# Reading a Nanobody's Interface with a Phosphotyrosine Protein Phosphatase, One Residue at a Time

## The target and the starting pose

The target was a phosphotyrosine protein phosphatase from Sphingomonadales, one of the enzymes that remove phosphate from tyrosine. The binder was a nanobody, a single antibody domain that grips mainly through three loops, CDR1 to CDR3. Every structure and every binding outcome below was computed, not measured, and only experiments could confirm them.

Target sequence: MKKVLFVCSQNRLRSPTAEQIFADHPGIEVSSAGTNADADNPLTPELVRWADMIFVMERTHREKLQRRFRGDLKSARIICLSIPDDYAFMDDGLVRLLRAKVGPHLPWKQPYQVVSGFSLATAPSPPHIRA

Starting binder sequence: EVQLVESGGGLVQPGGSLRLSCAASGGTIYDSMTGWFRQAPGKEREFVAAIIPLSGYEAYADSVKGRFTISADNSKNTAYLQMNSLKPEDTAVYYCAKRDDSGGVDWGQGTLVTVSS

Residues were numbered sequentially along each chain, not by an antibody scheme.

In the starting model, the binder lay across helices and loops of the target. Its CDR2 did much of the work: Leu54 sat against the target's Gln20, Ile21 and Met90, Ser55 against Ile21 and Phe22, and Tyr57 against His25, Pro26, Trp108 and Val114. In CDR1, Met33 touched Pro26, Val114 and Phe118, while its backbone hydrogen-bonded to Asp24. In CDR3, Arg99 formed a salt bridge with the target's Asp24. The binder's framework contributed too, with Phe37, Phe47 and Trp107 covering largely nonpolar surface.

Each step below tried one replacement on the incumbent, the best design so far. A replacement was carried forward only if its variant was predicted to beat the incumbent.

## CDR2 and the arginine of CDR3

The first step was E58T, near the end of CDR2. The binder's Glu58 made only marginal contact with the target's Trp108. With E58T, the predicted hold of the binder on the target loosened greatly, and the starting design remained the incumbent. The model gave no dependable placement for the variant. Threonine is smaller and uncharged, but so slight a contact did not explain so large a loss.

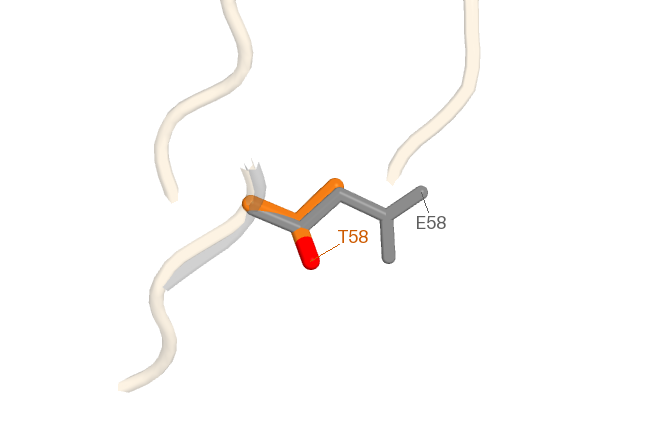
E58T, with the old side chain in gray and the new one in orange; the target's residues, blue in these close-ups, lie too far away to be drawn. Throughout, dashed lines are the polar contacts of just the one model drawn; some don't hold up in repeat predictions, and the text doesn't count them.

The next step was R99G, in CDR3. The binder's Arg99 packed against the target's Asp24 and Phe118, formed a salt bridge with Asp24, and used its side chain to hydrogen-bond to the backbone of Gly117. Against the target, the R99G variant was predicted to perform far worse than the incumbent, which stayed in place. No reliable pose emerged. Glycine has no side chain, so the likely reason was the loss of the charge that had paired with Asp24.

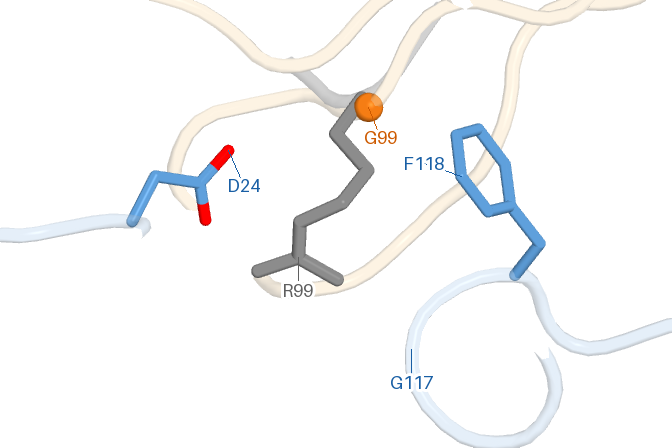
R99G, modelled onto the earlier pose, with the target's Asp24, Gly117 and Phe118.

The third step, S55E, returned to CDR2, where the binder's Ser55 rested on the target's Ile21 and Phe22. For the S55E variant, binding was expected to be much weaker than the incumbent's, so serine was kept. The variant's position could not be modelled with confidence. Glutamate is considerably larger than serine, and a shortage of room was a plausible cause.

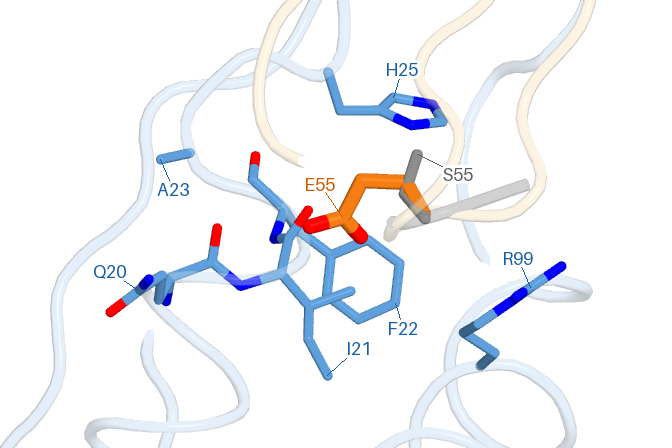
S55E, modelled onto the earlier pose, with the target's Gln20, Ile21, Phe22, Ala23, His25 and Arg99.

## The middle of CDR2

Y57W exchanged one aromatic residue for a bulkier one. The binder's Tyr57 lay against the target's His25, Pro26, Trp108 and Val114. In the Y57W variant, the predicted interaction with the target was weakened, though not drastically, and tyrosine stayed. Trp57 touched the same four residues, but its surroundings changed: the binder's Tyr95 gained contact with Pro127, while Met33 lost Val114 and Arg99 lost its packing on Asp24. Tryptophan's extra size may have disturbed these neighbors.

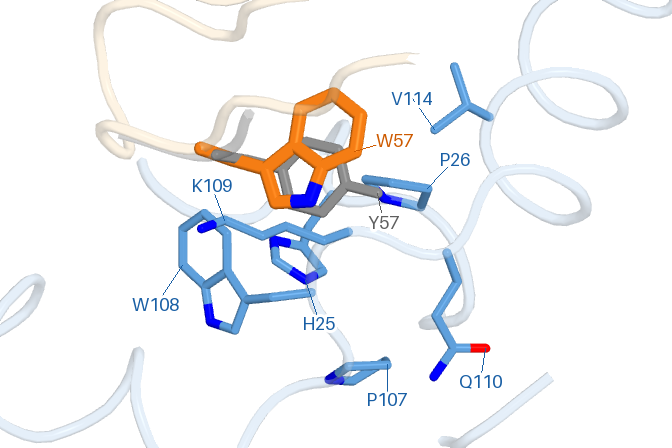
Y57W, with the target's His25, Pro26, Pro107, Trp108, Lys109, Gln110 and Val114.

The following step was L54N, also in CDR2. The binder's Leu54 packed against the target's Gln20, Ile21 and Met90. With L54N, the binder's computed grip on the target loosened severely, and the incumbent was unchanged. The variant had no trustworthy pose. Asparagine is polar, so it probably could not replace leucine's nonpolar contact with Ile21 and Met90.

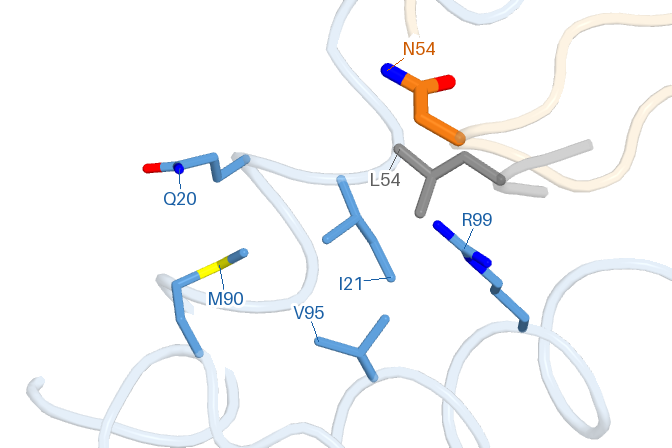
L54N, with the target's Gln20, Ile21, Met90, Val95 and Arg99.

Y57F came next, a replacement that removed only the hydroxyl group of the binder's Tyr57. That tyrosine still met His25, Pro26, Trp108 and Val114. Against the target, the Y57F variant was predicted to perform better than the running best, and it became the new incumbent. Phe57 kept all four contacts. Since much of this surroundings was nonpolar, shedding a polar group that the ring did not need may have helped.

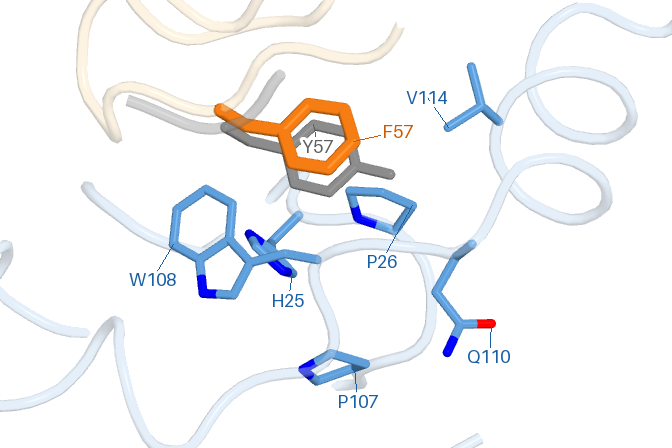
Y57F, with the target's His25, Pro26, Pro107, Trp108, Gln110 and Val114.

Next door, G56D gave the binder's Gly56 a negatively charged side chain. The glycine had only grazed the target's Arg99 and Trp108. For the G56D variant, binding was expected to be far weaker than the incumbent's, so Gly56 remained. No confident placement was obtained. Aspartate might have been expected to attract the positively charged Arg99, so the contacts did not account for this result.

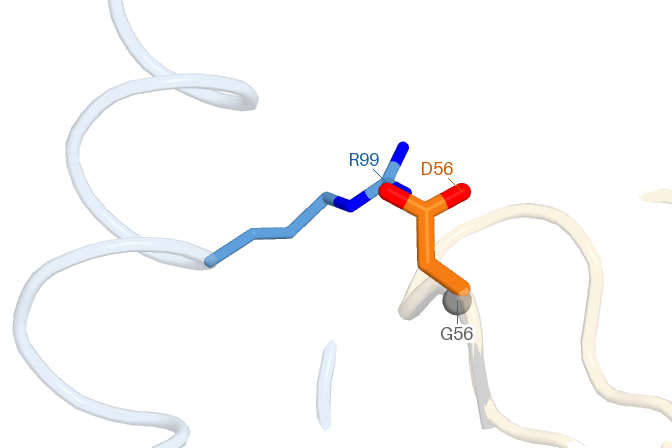
G56D, modelled onto the earlier pose, with the target's Arg99.

## From CDR3 back to CDR2

K98L replaced a charged CDR3 residue with a nonpolar one. The binder's Lys98 had only a faint contact with the target's Phe118. In the K98L variant, the predicted interaction with the target was weakened greatly, and lysine was retained. The model offered no firm pose. Leucine lacks lysine's positive charge, but nothing in the listed contacts showed why that should matter so much.

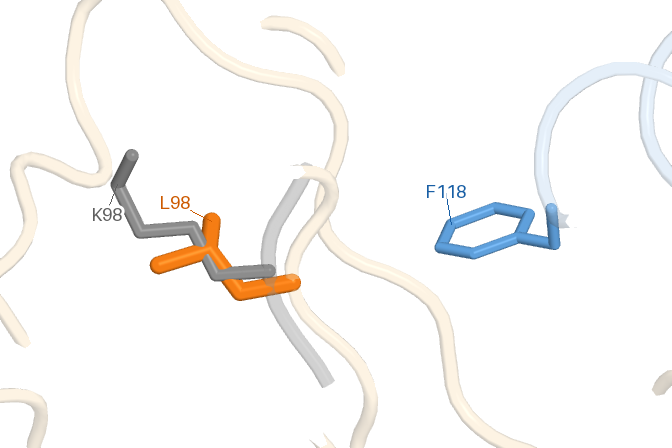
K98L, with the target's Phe118.

A59L enlarged a small side chain at the end of CDR2. The binder's Ala59 just reached the target's Val114. With A59L, the predicted hold on the target tightened, and the variant became the incumbent, now carrying Phe57 and Leu59. Leu59 packed against Pro111 and Val114, while the binder's Arg99 lost some packing on Gly117. The larger nonpolar side chain probably gained by covering more nonpolar surface.

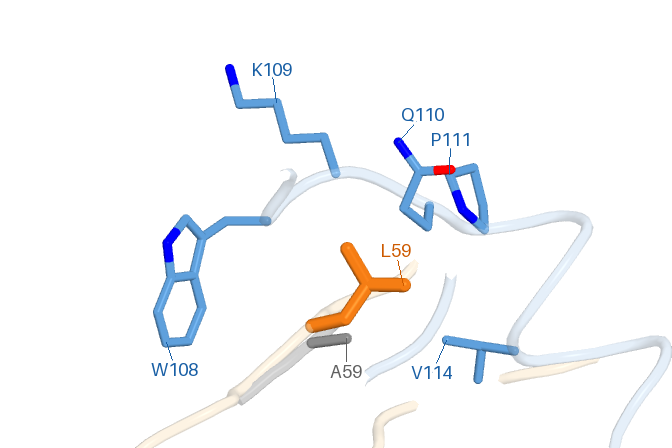
A59L, with the target's Trp108, Lys109, Gln110, Pro111 and Val114.

The next step, L54A, shortened the binder's Leu54. In this incumbent, Leu54 packed against Gln20, Ile21 and Met90, and its backbone also hydrogen-bonded to the target's Arg99. Against the target, the L54A variant was predicted to perform far worse than the running best, and leucine stayed. Its pose was unreliable. Alanine is nonpolar but small, so it probably left much of leucine's contact surface uncovered.

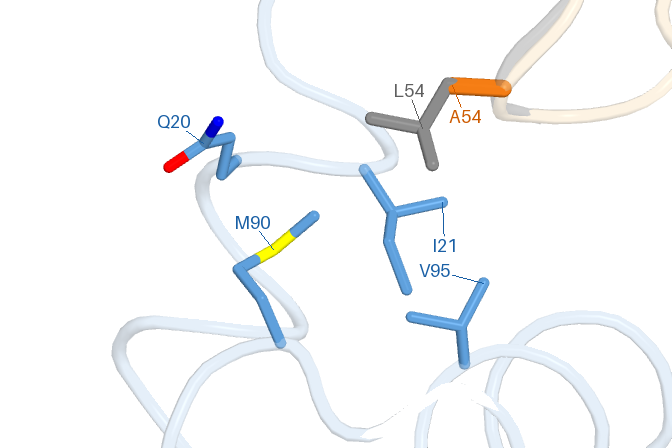
L54A, modelled onto the earlier pose, with the target's Gln20, Ile21, Met90 and Val95.

G56L revisited the binder's Gly56, which still only skimmed Arg99 and Trp108 of the target. For the G56L variant, binding was expected to be stronger than the incumbent's. Leu56 was therefore carried forward beside Phe57 and Leu59. It packed against the target's Arg99, a contact that glycine could scarcely make. The added nonpolar surface may have rested on the carbon chain of that arginine. Since leucine was tolerated here, size alone could not explain the poor result for G56D.

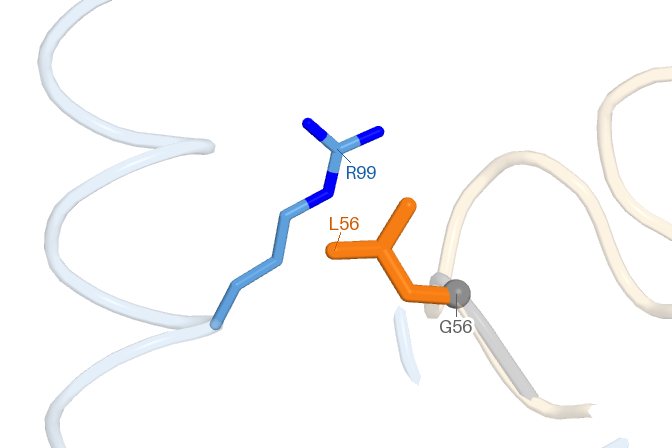
G56L, with the target's Arg99.

S55E was then tried again, now with Leu56, Phe57 and Leu59 in place. The binder's Ser55 still sat on the target's Ile21 and Phe22. In the S55E variant, the predicted interaction was again weakened greatly, and the incumbent held. Again, no dependable pose was found. The altered neighbors had not made glutamate acceptable, which was consistent with a site too cramped for it.

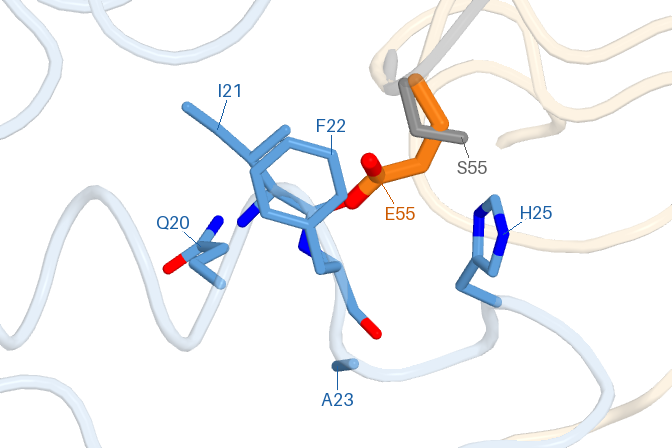
S55E, modelled onto the newer incumbent's pose, with the target's Gln20, Ile21, Phe22, Ala23 and His25.

F57Y put the hydroxyl group back on the binder's residue 57. In this incumbent, Phe57 packed against the target's Pro26, Trp108 and Val114. With F57Y, the predicted hold on the target loosened severely, so phenylalanine stayed. Tyr57 touched His25, Pro26 and Trp108 but lost Val114. Elsewhere, the backbone of the binder's Pro53 gained a hydrogen bond to the target's Arg99, while the binder's Arg99 lost its bond to the backbone of Gly117. The polar hydroxyl probably suited this setting less well than a plain ring.

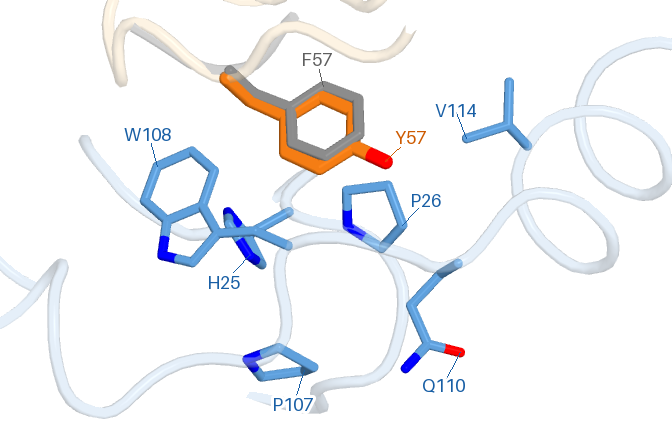
F57Y, with the target's His25, Pro26, Pro107, Trp108, Gln110 and Val114.

S55I offered a nonpolar alternative to the binder's Ser55, still in contact with Ile21 and Phe22. Against the target, the S55I variant was predicted to perform far worse than the incumbent, and serine was kept. The pose was not credible. Isoleucine has no charge, so charge alone could not explain the failures at this position. Both replacements were larger than serine, which again pointed to limited space.

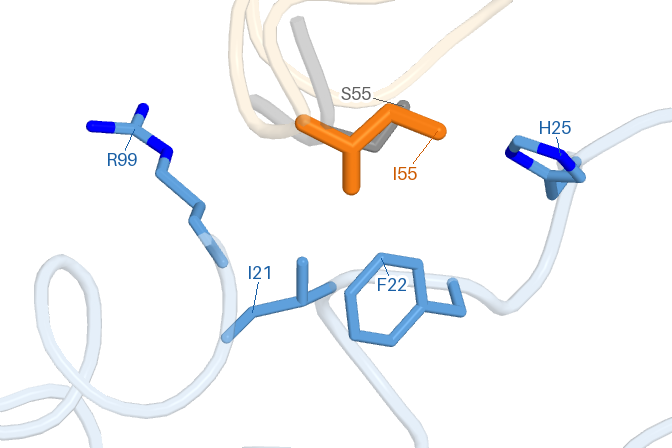
S55I, modelled onto the earlier pose, with the target's Ile21, Phe22, His25 and Arg99.

L54A was also repeated, this time beside Leu56. The binder's Leu54 retained its packing on Gln20, Ile21 and Met90 and its backbone bond to the target's Arg99. For the L54A variant, binding was once more expected to be much weaker than the incumbent's, which went forward unchanged. No reliable pose appeared. The neighboring leucine evidently did not make up for the lost side chain, probably because alanine was still too short.

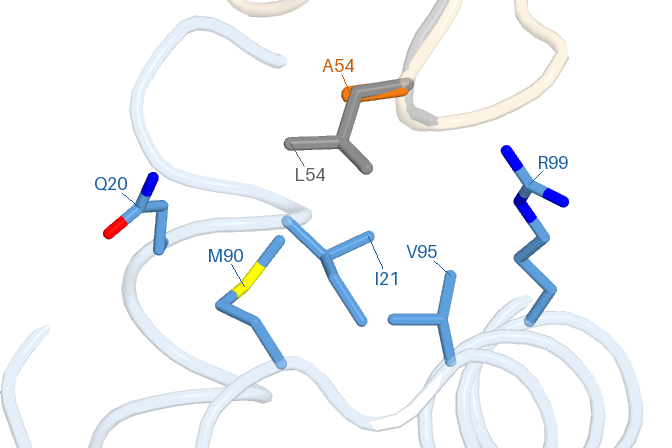
L54A, modelled onto the newer incumbent's pose, with the target's Gln20, Ile21, Met90, Val95 and Arg99.

## Gly35 in CDR1 and the ring at position 57

G35D placed a charged side chain in CDR1, where the binder's Gly35 made only a light contact with the target's Phe118. In the G35D variant, the predicted interaction with the target was weakened greatly, and glycine stayed. The variant could not be placed with confidence. Aspartate was both larger and charged, and either property could have been unwelcome beside Phe118.

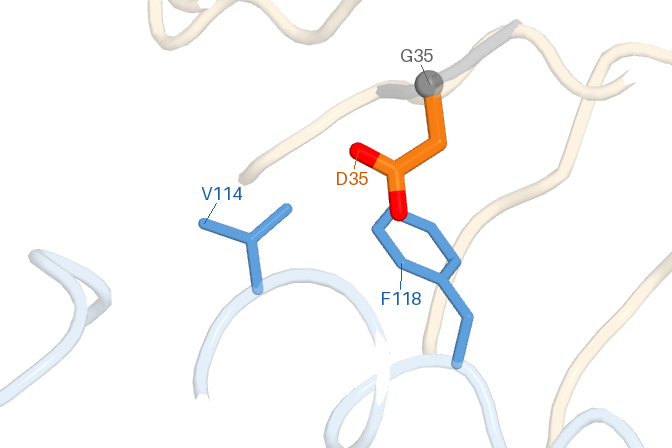
G35D, modelled onto the earlier pose, with the target's Val114 and Phe118.

G35M tested a long, uncharged side chain at the same glycine, which still only brushed Phe118. With G35M, the predicted hold on the target loosened severely, and the incumbent remained. Met35 did pack against Val114 and Phe118, and the binder's Phe37 and Phe47 gained Val115 and Pro111. However, Met33 and Ala97 lost Phe118, and Arg99 lost its bond to the backbone of Gly117. Bulk was the likely problem, because the new contacts came with the loss of established ones.

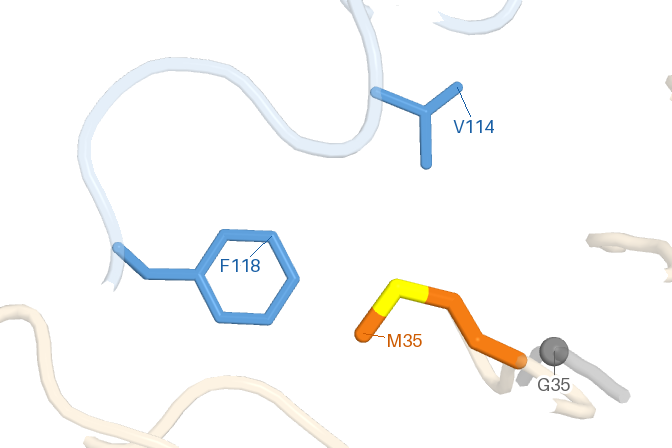
G35M, with the target's Val114 and Phe118.

F57V exchanged the binder's aromatic ring for a small branched side chain. Phe57 had been packing against Pro26, Trp108 and Val114. Against the target, the F57V variant was predicted to perform far worse than the running best, so Phe57 was retained. No firm pose resulted. Valine is nonpolar but smaller and not aromatic, so it probably could not cover the same surface.

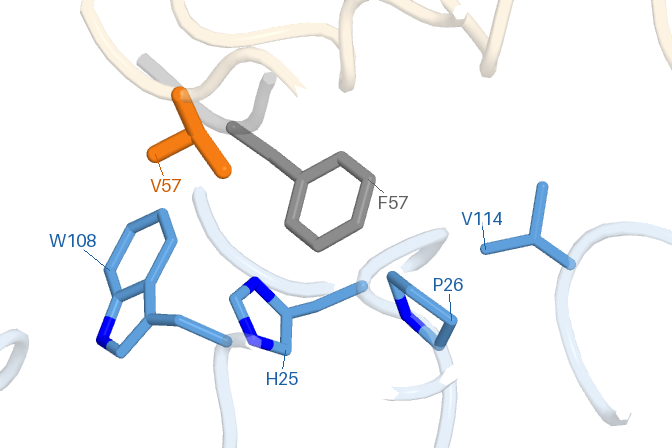
F57V, modelled onto the earlier pose, with the target's His25, Pro26, Trp108 and Val114.

## The overall best design

The overall best design was the incumbent carrying G56L, Y57F and A59L. It was predicted to bind far better than the starting design, and its modelled interface was confident. The salt bridge between the binder's Arg99 and the target's Asp24 was intact.

Final binder sequence: EVQLVESGGGLVQPGGSLRLSCAASGGTIYDSMTGWFRQAPGKEREFVAAIIPLSLFELYADSVKGRFTISADNSKNTAYLQMNSLKPEDTAVYYCAKRDDSGGVDWGQGTLVTVSS

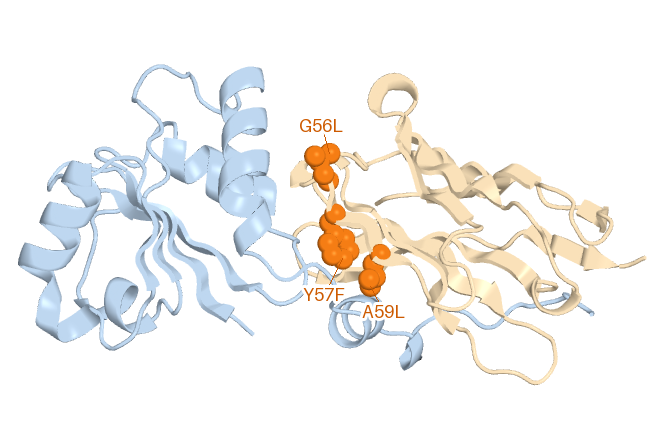
The whole final complex, with the target in pale blue, the binder in pale orange, and the side chains changed by G56L, Y57F and A59L as orange spheres.

## What this target wants from a binder

The predictions favored a CDR2 that presented nonpolar side chains of the right size. Position 54 called for a full leucine against Gln20, Ile21 and Met90, as neither polar asparagine nor short alanine sufficed. Position 57 favored phenylalanine against Pro26, Trp108 and Val114: tyrosine, tryptophan and valine all fared worse. Leucine at position 59 suited Pro111 and Val114, and leucine at position 56 suited the target's Arg99, where aspartate failed for reasons that remained unclear.

Other positions favored restraint. Serine at 55 was best left small, since glutamate and isoleucine both failed. Glycine at 35 was best left alone, since both larger replacements failed. In CDR3, the predictions favored keeping Arg99, whose positive charge faced Asp24, although only glycine was tried in its place. Glu58 and Lys98 also appeared worth keeping, but with less certainty about why, because each touched the target so little and was tested only once.

The broader lesson was to add nonpolar surface where the target offered a nonpolar partner and the binder had room, and to avoid bulk at tight positions. New contacts alone were a poor guide: G35M gained several and was still predicted to bind far worse.